Designing a nanobody against a DUF1579 domain-containing protein

A glutamate lies on one strand of the target, a DUF1579 domain-containing protein from Pseudomonadota, and the second binding loop (CDR2) of a 116-residue nanobody gathers around it. Every structure and every verdict on binding here comes from computation, not measurement.

Target sequence: MGNAQNRSETVPVACPQALDVTALHLYGAWQARWDGVSEAATLTLGRSEDHPDGLRGTIRRPAGQSPAQALVAGDVDNGAFTLEESIDGRAISATWSGSFADQACGKEIRGTWTDTATRIERAFVLRKQPGWQ

Starting binder: QVQLVESGGGLVQPGGRLRLSCAASGFTSSIRKNQWYRQSPGTERELVAAIYIFFGSTDYGDSVKGRFTISRDNAKTTVYLEMNSLKPEDTATYYCSAVALLKTYWGRGTQVTVSS

Folding the sequences together gives this model.
């Protein structure tokens, strides 16, 4: 006795494959962790009004880490996740470049974070909250 | 086929001006960042300028700040480097690059020679 109602207007696949991830799959809160950094930050992503298929948001780091808060903007395109990070909305302080973990339904991103001033690179993992997924 | 083609290089006197162009073609994915690098014989390639797409910001190497300007046309197919107050130290092969789908693409370079 299957579902009686199949006329839903929902479009996005709930568990996309890595190459099928869209910006809509990425809205929400993410835990951000870097190699060599003990405390996690919170990344919040939403719709970009300036880039129709893009992402905008903020990252908040724990007390004592710098920068404490920054703006982010970017997108996902053909399996590639890209963010620019900026403290003041003008100068770029860091960039994020990554891809989606297999069989993670678009909820895990791994890649390289780069400080634009020092050129230091760190591996990162983003995991979408809530953490029971 | 992805291509980046630089033009506008040449010989110029100290204090002179040049405008380099980098035409992009064959890209099927959006370019995420454009850069200019330069290299003189016996040296490592160095970053000259970068333009970022989402915030629209620019960044410059210390030795060219205030003298060079990177820009991009509205169609995002051509990137420019306006070079003013040129010095003999600016003599190098200039390369444009583009980042798309997590890959960096390079042009073949254009020679700039600043000589008195």
């Amino acid at each position: 006795m299957g579902n009686a109602q199949n006329r839903s207007e929902t479009v996005p696949v709930a568990c996309p494959q890595a190459l099928d991830v869209t910006a809509l799959h990425l809205y929400g809160a993410w835990q951000a962790r870097w190699d060599g950094v003990s405390e996690a930050a919170t990344l919040t992503l939403g719709r970009s009004e300036d880039h129709p298929d893009g992402l905008r948001g903020t990252i908040r780091r724990p007390a004592g880490q710098s920068p404490a808060q920054a703006l982010v903007a970017g997108d996902v395109d053909n399996g590639a996740f890209t963010l620019e990070e900026s403290i003041d909305g003008r100068a770029i302080s860091a960039t994020w470049s990554g891809s989606f973990a297999d069989q993670a339904c678009g909820k895990e991103i791994r890649g390289t974070w780069t400080d634009t001033a020092t050129r230091i690179e760190r591996a990162f993992v983003l995991r979408k909250q809530p953490g029971w997924q | 086929q992805v291509q980046l083609v630089e033009s506008g290089g040449g010989l110029v006197q100290p204090g002179g001006r040049l405008r380099l162009s980098c035409a992009a073609s064959g890209f099927t994915s959006s370019i995420r960042k454009n850069q200019w690098y330069r290299q003189s014989p016996g040296t490592e390639r160095e970053l000259v300028a970068a333009i970022y797409i989402f915030f629209g910001s620019t960044d410059y190497g210390d030795s060219v700040k205030g003298r060079f300007t990177i820009s991009r046309d509205n169609a995002k197919t051509t990137v420019y480097l306006e070079m003013n107050s040129l010095k003999p130290e600016d003599t190098a092969t200039y390369y444009c690059s583009a980042v798309a789908l997590l890959k960096t693409y390079w042009g073949r370079g254009t020679q700039v020679t600043v000589s008195s």

Residues are numbered sequentially along each chain, without an antibody numbering scheme. The glutamate is target E84. Each round makes one or more replacements in the parent sequence, meaning the best binder so far, and compares the variant with it.

1. Does S57M, in CDR2, make a worse binder than the parent sequence? Prediction: yes, it binds worse. Binder S57 hydrogen-bonds to the backbone of target R90 and rests against target I92. Methionine is longer and lacks the hydroxyl, which may explain the loss, but the variant has no reliable pose in which to check. S57 stays.

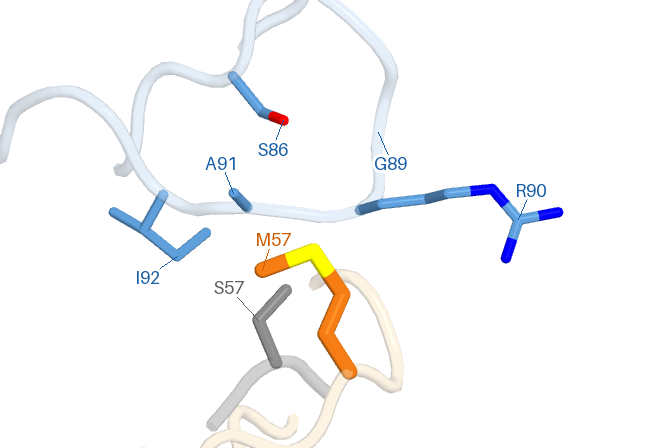
S57M near target R90 and I92, with the old side chain gray, the new one orange and the target's residues blue. In every panel, a dashed line is a polar contact in that particular model; the text goes by what most predictions agree on, which may be fewer bonds.

2. How does affinity change with S57P? Prediction: it falls sharply, and no dependable pose emerges. Proline also lacks a hydroxyl to offer the target R90 backbone, and its ring restricts the binder's own backbone, so it may distort CDR2 as well. The replacement is dropped.

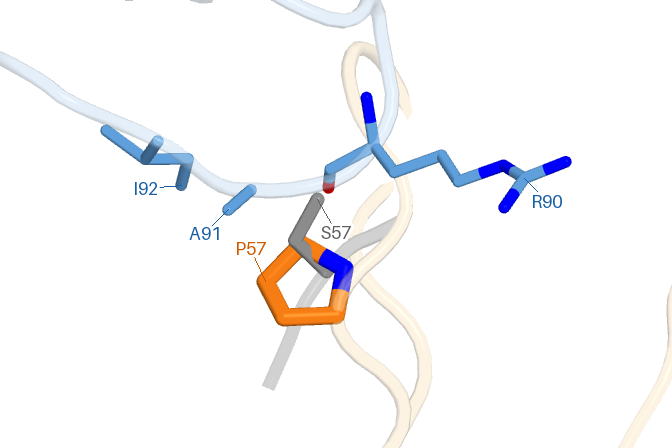
S57P beside target R90, A91 and I92.

3. Weaker or stronger: the binder with I53N, in CDR2? Prediction: weaker. Both residues hydrogen-bond to target E84 through the backbone, and binder R32 even gains a hydrogen bond to target T82. The contacts do not explain the decline; perhaps the hydrophobic isoleucine helps the loop hold its shape. I53 stays.

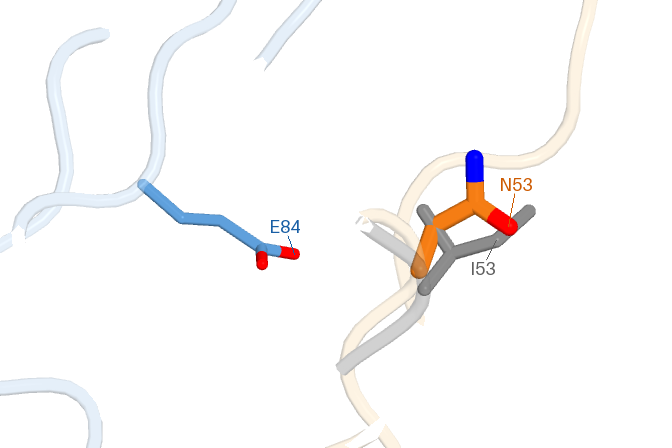
I53N beside target E84.

4. Is the binder worse with K33N, in CDR1, than the parent sequence is? Prediction: no, it binds better. The lysine has no consistent contact, whereas the shorter, neutral asparagine lies against target T95. Binder T28 and S30 gain hydrogen bonds to target N78 and D77, respectively. Meanwhile binder R32 loses its salt bridge to target D77, and binder L101 and L102 lose contact with target N78 and A80. The benefit may come from CDR1 settling differently. K33N joins the parent sequence.

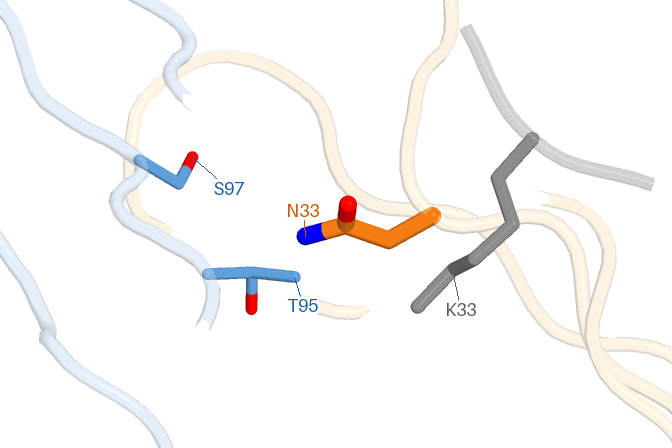
K33N near target T95 and S97.

5. What happens to affinity with F54V, in CDR2? Prediction: it drops steeply. The ring of binder F54 covers target A73, G74, D75, T82 and E84, while its backbone hydrogen-bonds to E84. The variant cannot be placed with confidence. Glycine and alanine leave room on a strand's surface, and valine is probably too small to fill it. F54 stays.

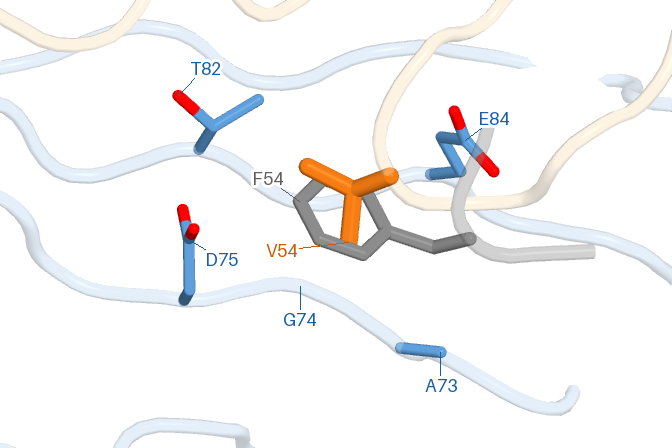
F54V, laid onto the earlier design's pose, with target A73, G74, D75, T82 and E84.

6. Does Y52R, also in CDR2, weaken or strengthen binding? Prediction: it weakens it greatly. Binder Y52 sits against target E84, I92, T95 and T116, and the arginine variant has no trustworthy pose. Although a positive charge might seem a good match for E84, this patch appears to prefer a broad aromatic ring. The parent sequence is unchanged.

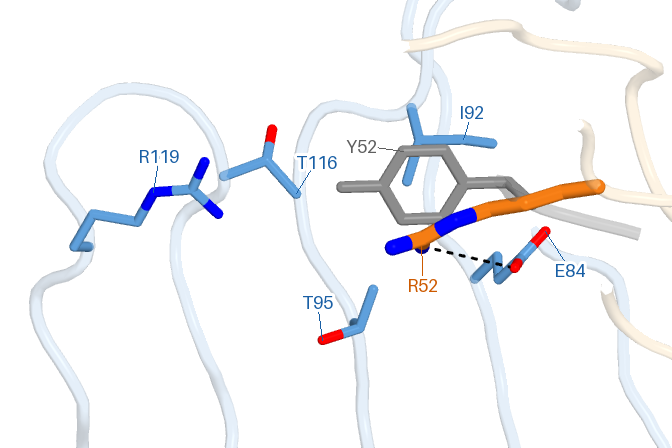
Y52R among target E84, I92, T95, T116 and R119.

7. Do S29F and N33T in CDR1, together with F55L in CDR2, make a worse binder? Prediction: yes, far worse. In the parent sequence, binder S29 only grazes target D77, N78 and A80, and binder N33 contacts target T95. Binder F55 fits among target L71, V72, A73, E84, S86, G89 and I92. Losing that ring could be costly, but the variant has no reliable pose and the blame cannot be assigned to one replacement. None is kept.

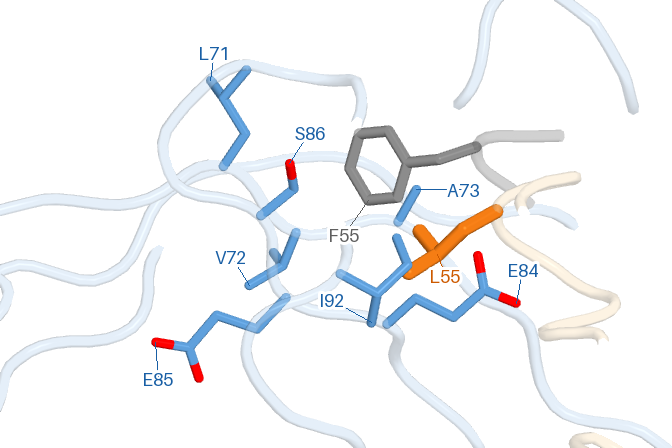
F55L, laid onto the earlier design's pose, with target L71, V72, A73, E84, S86 and I92.

8. Which way does affinity move with V99F, in CDR3? Prediction: it rises. Valine only brushes target S97, while phenylalanine packs against it, plausibly closing a gap. Binder R32 regains its salt bridge to target D77, binder S29 hydrogen-bonds to D77, and the binder F54 backbone bonds to target H51. The binder loses its T28 to N78 and S30 side chain to D77 hydrogen bonds, along with N33's contact with target T95. V99F is carried forward.

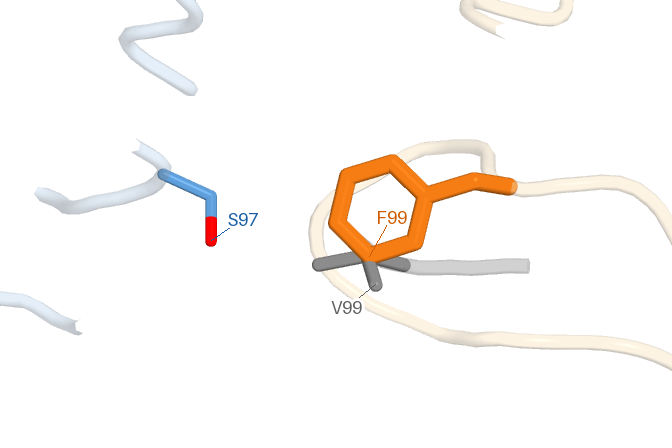
V99F beside target S97.

9. Weaker or stronger: the binder with R32K, in CDR1? Prediction: stronger. Lysine, like arginine, forms salt bridges with target D75 and D77 and lies against target T82. Both supply the positive charge that suits these aspartates, and the unchanged contacts do not reveal why lysine does better. R32K enters the parent sequence.

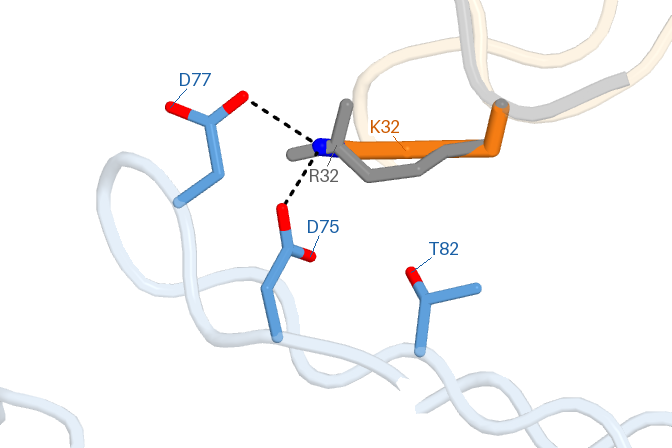
R32K with target D75, D77 and T82.

10. Is F54V, made in the current parent sequence, a change for the worse? Prediction: yes, it binds much worse. Valine keeps the backbone hydrogen bond to target E84 and contacts with target A73 and G74, but no longer reaches target H51 or D75. Binder K32 loses its salt bridge to target D77, Y52 its packing against target E84, and S57 its bond to target R90. The ring seems to help seat its neighbours, and F54 stays.

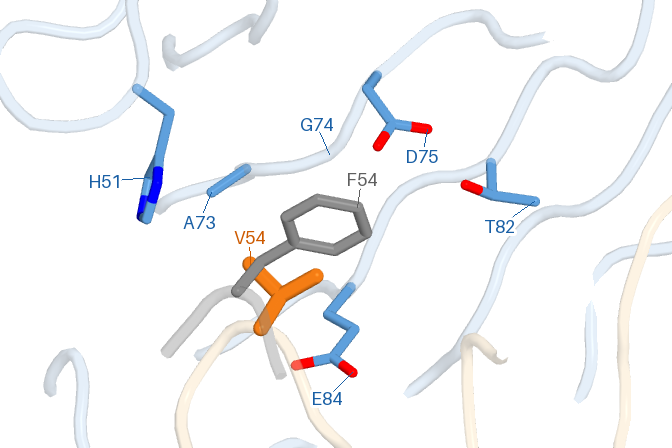
F54V with target H51, A73, G74, D75, T82 and E84.

11. How does affinity respond to F54L? Prediction: it falls a long way. Leucine covers target A73, G74, D75, T82 and E84, but loses target H51. Binder I53 also gives up its backbone bond to target E84, and binder S57 its contact with target I92. With valine and leucine both faring poorly, the flat aromatic shape probably matters beyond hydrophobicity alone. The replacement is discarded.

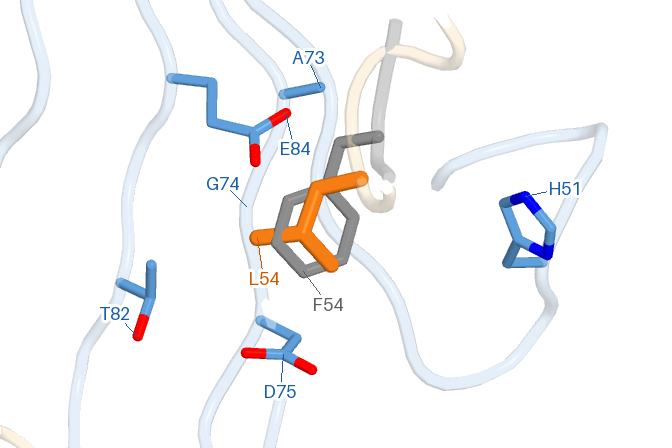
F54L with target H51, A73, G74, D75, T82 and E84.

12. Weaker or stronger: the binder with L101K, L102G and T104L, all in CDR3? Prediction: stronger. Binder L101 only skims target D77, N78 and A80, whereas K101 hydrogen-bonds to the N78 backbone and lies along target G79, A80 and S99. Binder L102 rests on target A80, S97 and G98; G102 instead makes backbone hydrogen bonds to target S97 and T112. Position 104 goes from no consistent contact to a light touch on target E121.

In CDR1, T28 regains its bond to target N78, and S29 and K32 settle against target D77 and D75, while in CDR2, S57 leaves target I92. CDR3 may now fit closer to the strands, though no single replacement can take the credit. All three are kept.

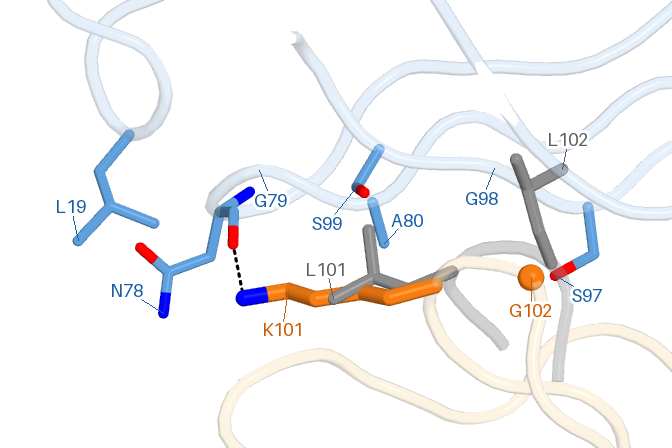
L101K and L102G, with the old binder laid onto the new pose, near target N78, G79, A80, S97, G98 and S99.

13. Does K32G give a worse binder than the parent sequence? Prediction: yes, it binds worse. Glycine gives up the salt bridges to target D75 and D77 and makes only faint contact with target T82. Binder S29 shifts from target D77 to N78, and binder N33 and F99 lose contact with target E84 and E121, respectively. The missing positive side chain is the likely cause. K32 stays.

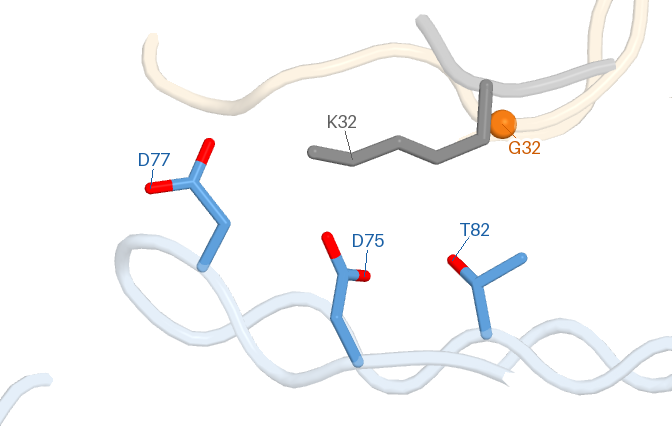
K32G with target D75, D77 and T82.

14. What does G102T do to affinity? Prediction: it lowers it greatly. Threonine touches target G98 but loses glycine's backbone hydrogen bonds to target S97 and T112. Binder S57 regains target I92, yet the CDR1 contacts gained in round 12 disappear. Leucine also lacks those backbone bonds, which suggests that a side chain here prevents the loop's close approach. G102 stays.

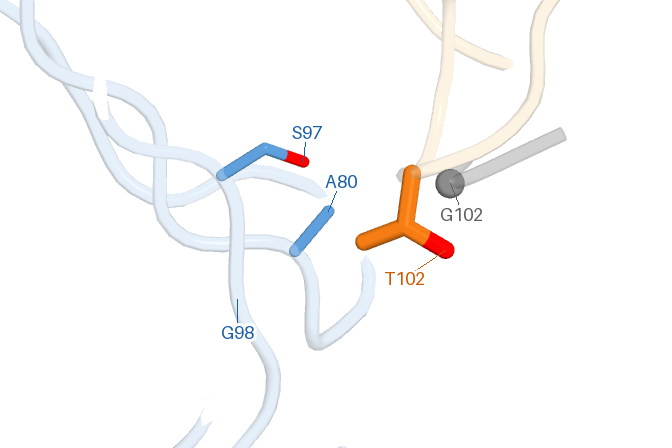
G102T, with the old binder laid onto the new pose, near target A80, S97 and G98.

15. Is the binder weaker or stronger with Y52N? Prediction: much weaker, with no dependable pose. Binder Y52 now hydrogen-bonds to target R119 as well as lying against target E84, I92, T95 and T116. Asparagine can form hydrogen bonds but is probably too short to span this patch. Like arginine in round 6, it lacks the ring, and it is not kept.

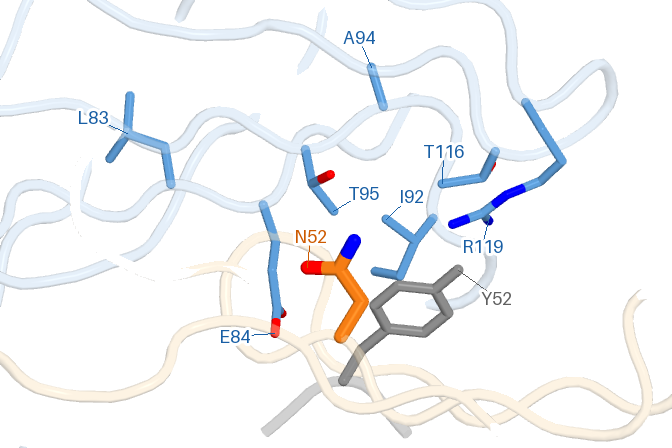
Y52N, laid onto the earlier design's pose, with target E84, I92, T95, T116 and R119.

16. Does F55N leave the binder worse off than the parent sequence? Prediction: yes, by a wide margin. Binder F55 occupies a partly hydrophobic patch that includes target L71, V72, A73 and I92. A small polar amide would be expected to fill it poorly, although the variant's pose is too uncertain to confirm this. F55 stays.

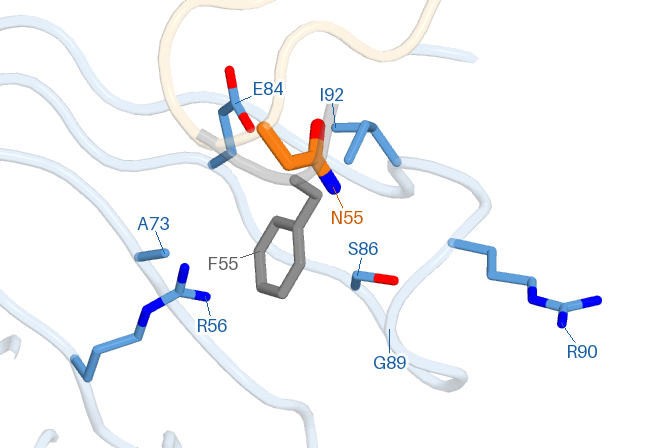
F55N, laid onto the earlier design's pose, with target A73, E84, S86, G89 and I92.

17. How does affinity change with I53R? Prediction: it falls steeply. Arginine keeps the backbone hydrogen bond to target E84 but forms no salt bridge with it. Binder S57 and K101 gain contact with target I92 and N78, while the CDR1 contacts from round 12 are lost. As with asparagine, a polar side chain may support the loop less well, though the local contacts do not show this. I53 stays.

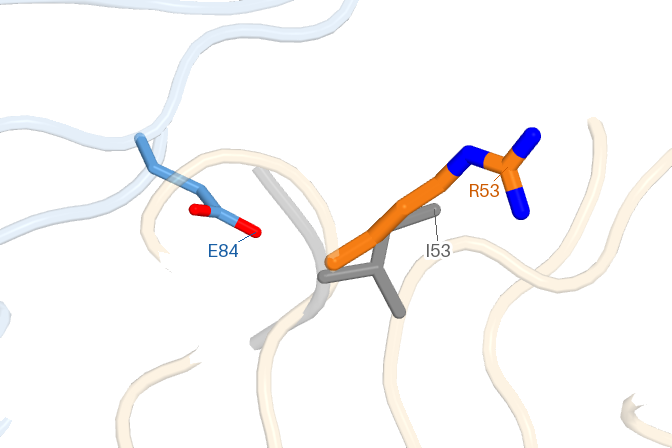
I53R beside target E84.

18. Weaker or stronger: the binder with F55M? Prediction: far weaker. Methionine keeps the backbone bond to target E84 and most of the ring's neighbours, losing only target G89. Binder F54 gains contact with target H51, but the CDR1 contacts from round 12 again vanish. A flexible chain may touch much the same surface without holding the binder as firmly as a rigid ring. The replacement is dropped.

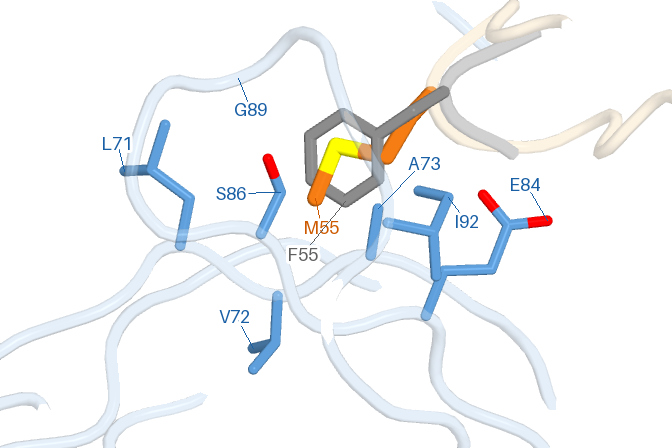
F55M among target L71, V72, A73, E84, S86, G89 and I92.

The best design overall comes from round 12 and carries R32K, K33N, V99F, L101K, L102G and T104L. It is predicted to bind far better than the starting binder, and its interface is modelled with confidence.

Final binder: QVQLVESGGGLVQPGGRLRLSCAASGFTSSIKNNQWYRQSPGTERELVAAIYIFFGSTDYGDSVKGRFTISRDNAKTTVYLEMNSLKPEDTATYYCSAFAKGKLYWGRGTQVTVSS

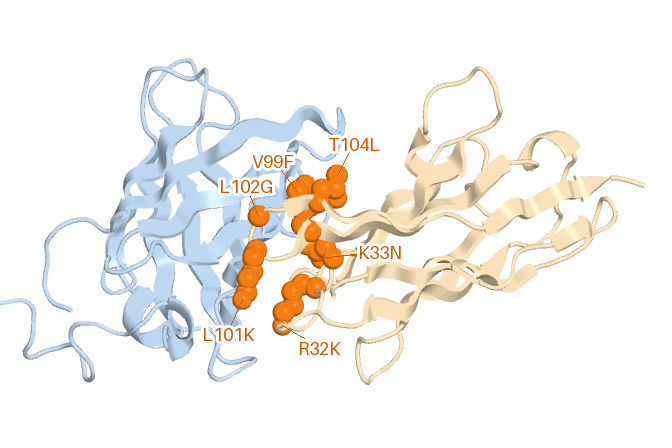
The whole final complex, with the target pale blue, the binder pale orange and the side chains that differ from the start as orange spheres.

What does this target want from a binder? The predictions favor an aromatic CDR2 around target E84: Y52 against target I92, T95 and T116, F54 over target A73 and G74, and F55 beside target L71, V72 and I92. The backbone of binder residues 53 to 55 hydrogen-bonds to E84. Isoleucine is preferred at 53, and serine at 57, where it reaches the target R90 backbone.

In CDR1, the predictions favor a positive residue at 32 facing target D75 and D77, with lysine ahead of arginine, and asparagine over lysine at 33. In CDR3, they favor phenylalanine at 99 against target S97 and glycine at 102, whose backbone meets target S97 and T112. Binder K101 and L104 belong to the favored design but are not tested separately.

The predictions argue against trading away the CDR2 rings, even for hydrophobic leucine or methionine. They also disfavor polar residues at 53, methionine or proline at 57, glycine at 32 and threonine at 102.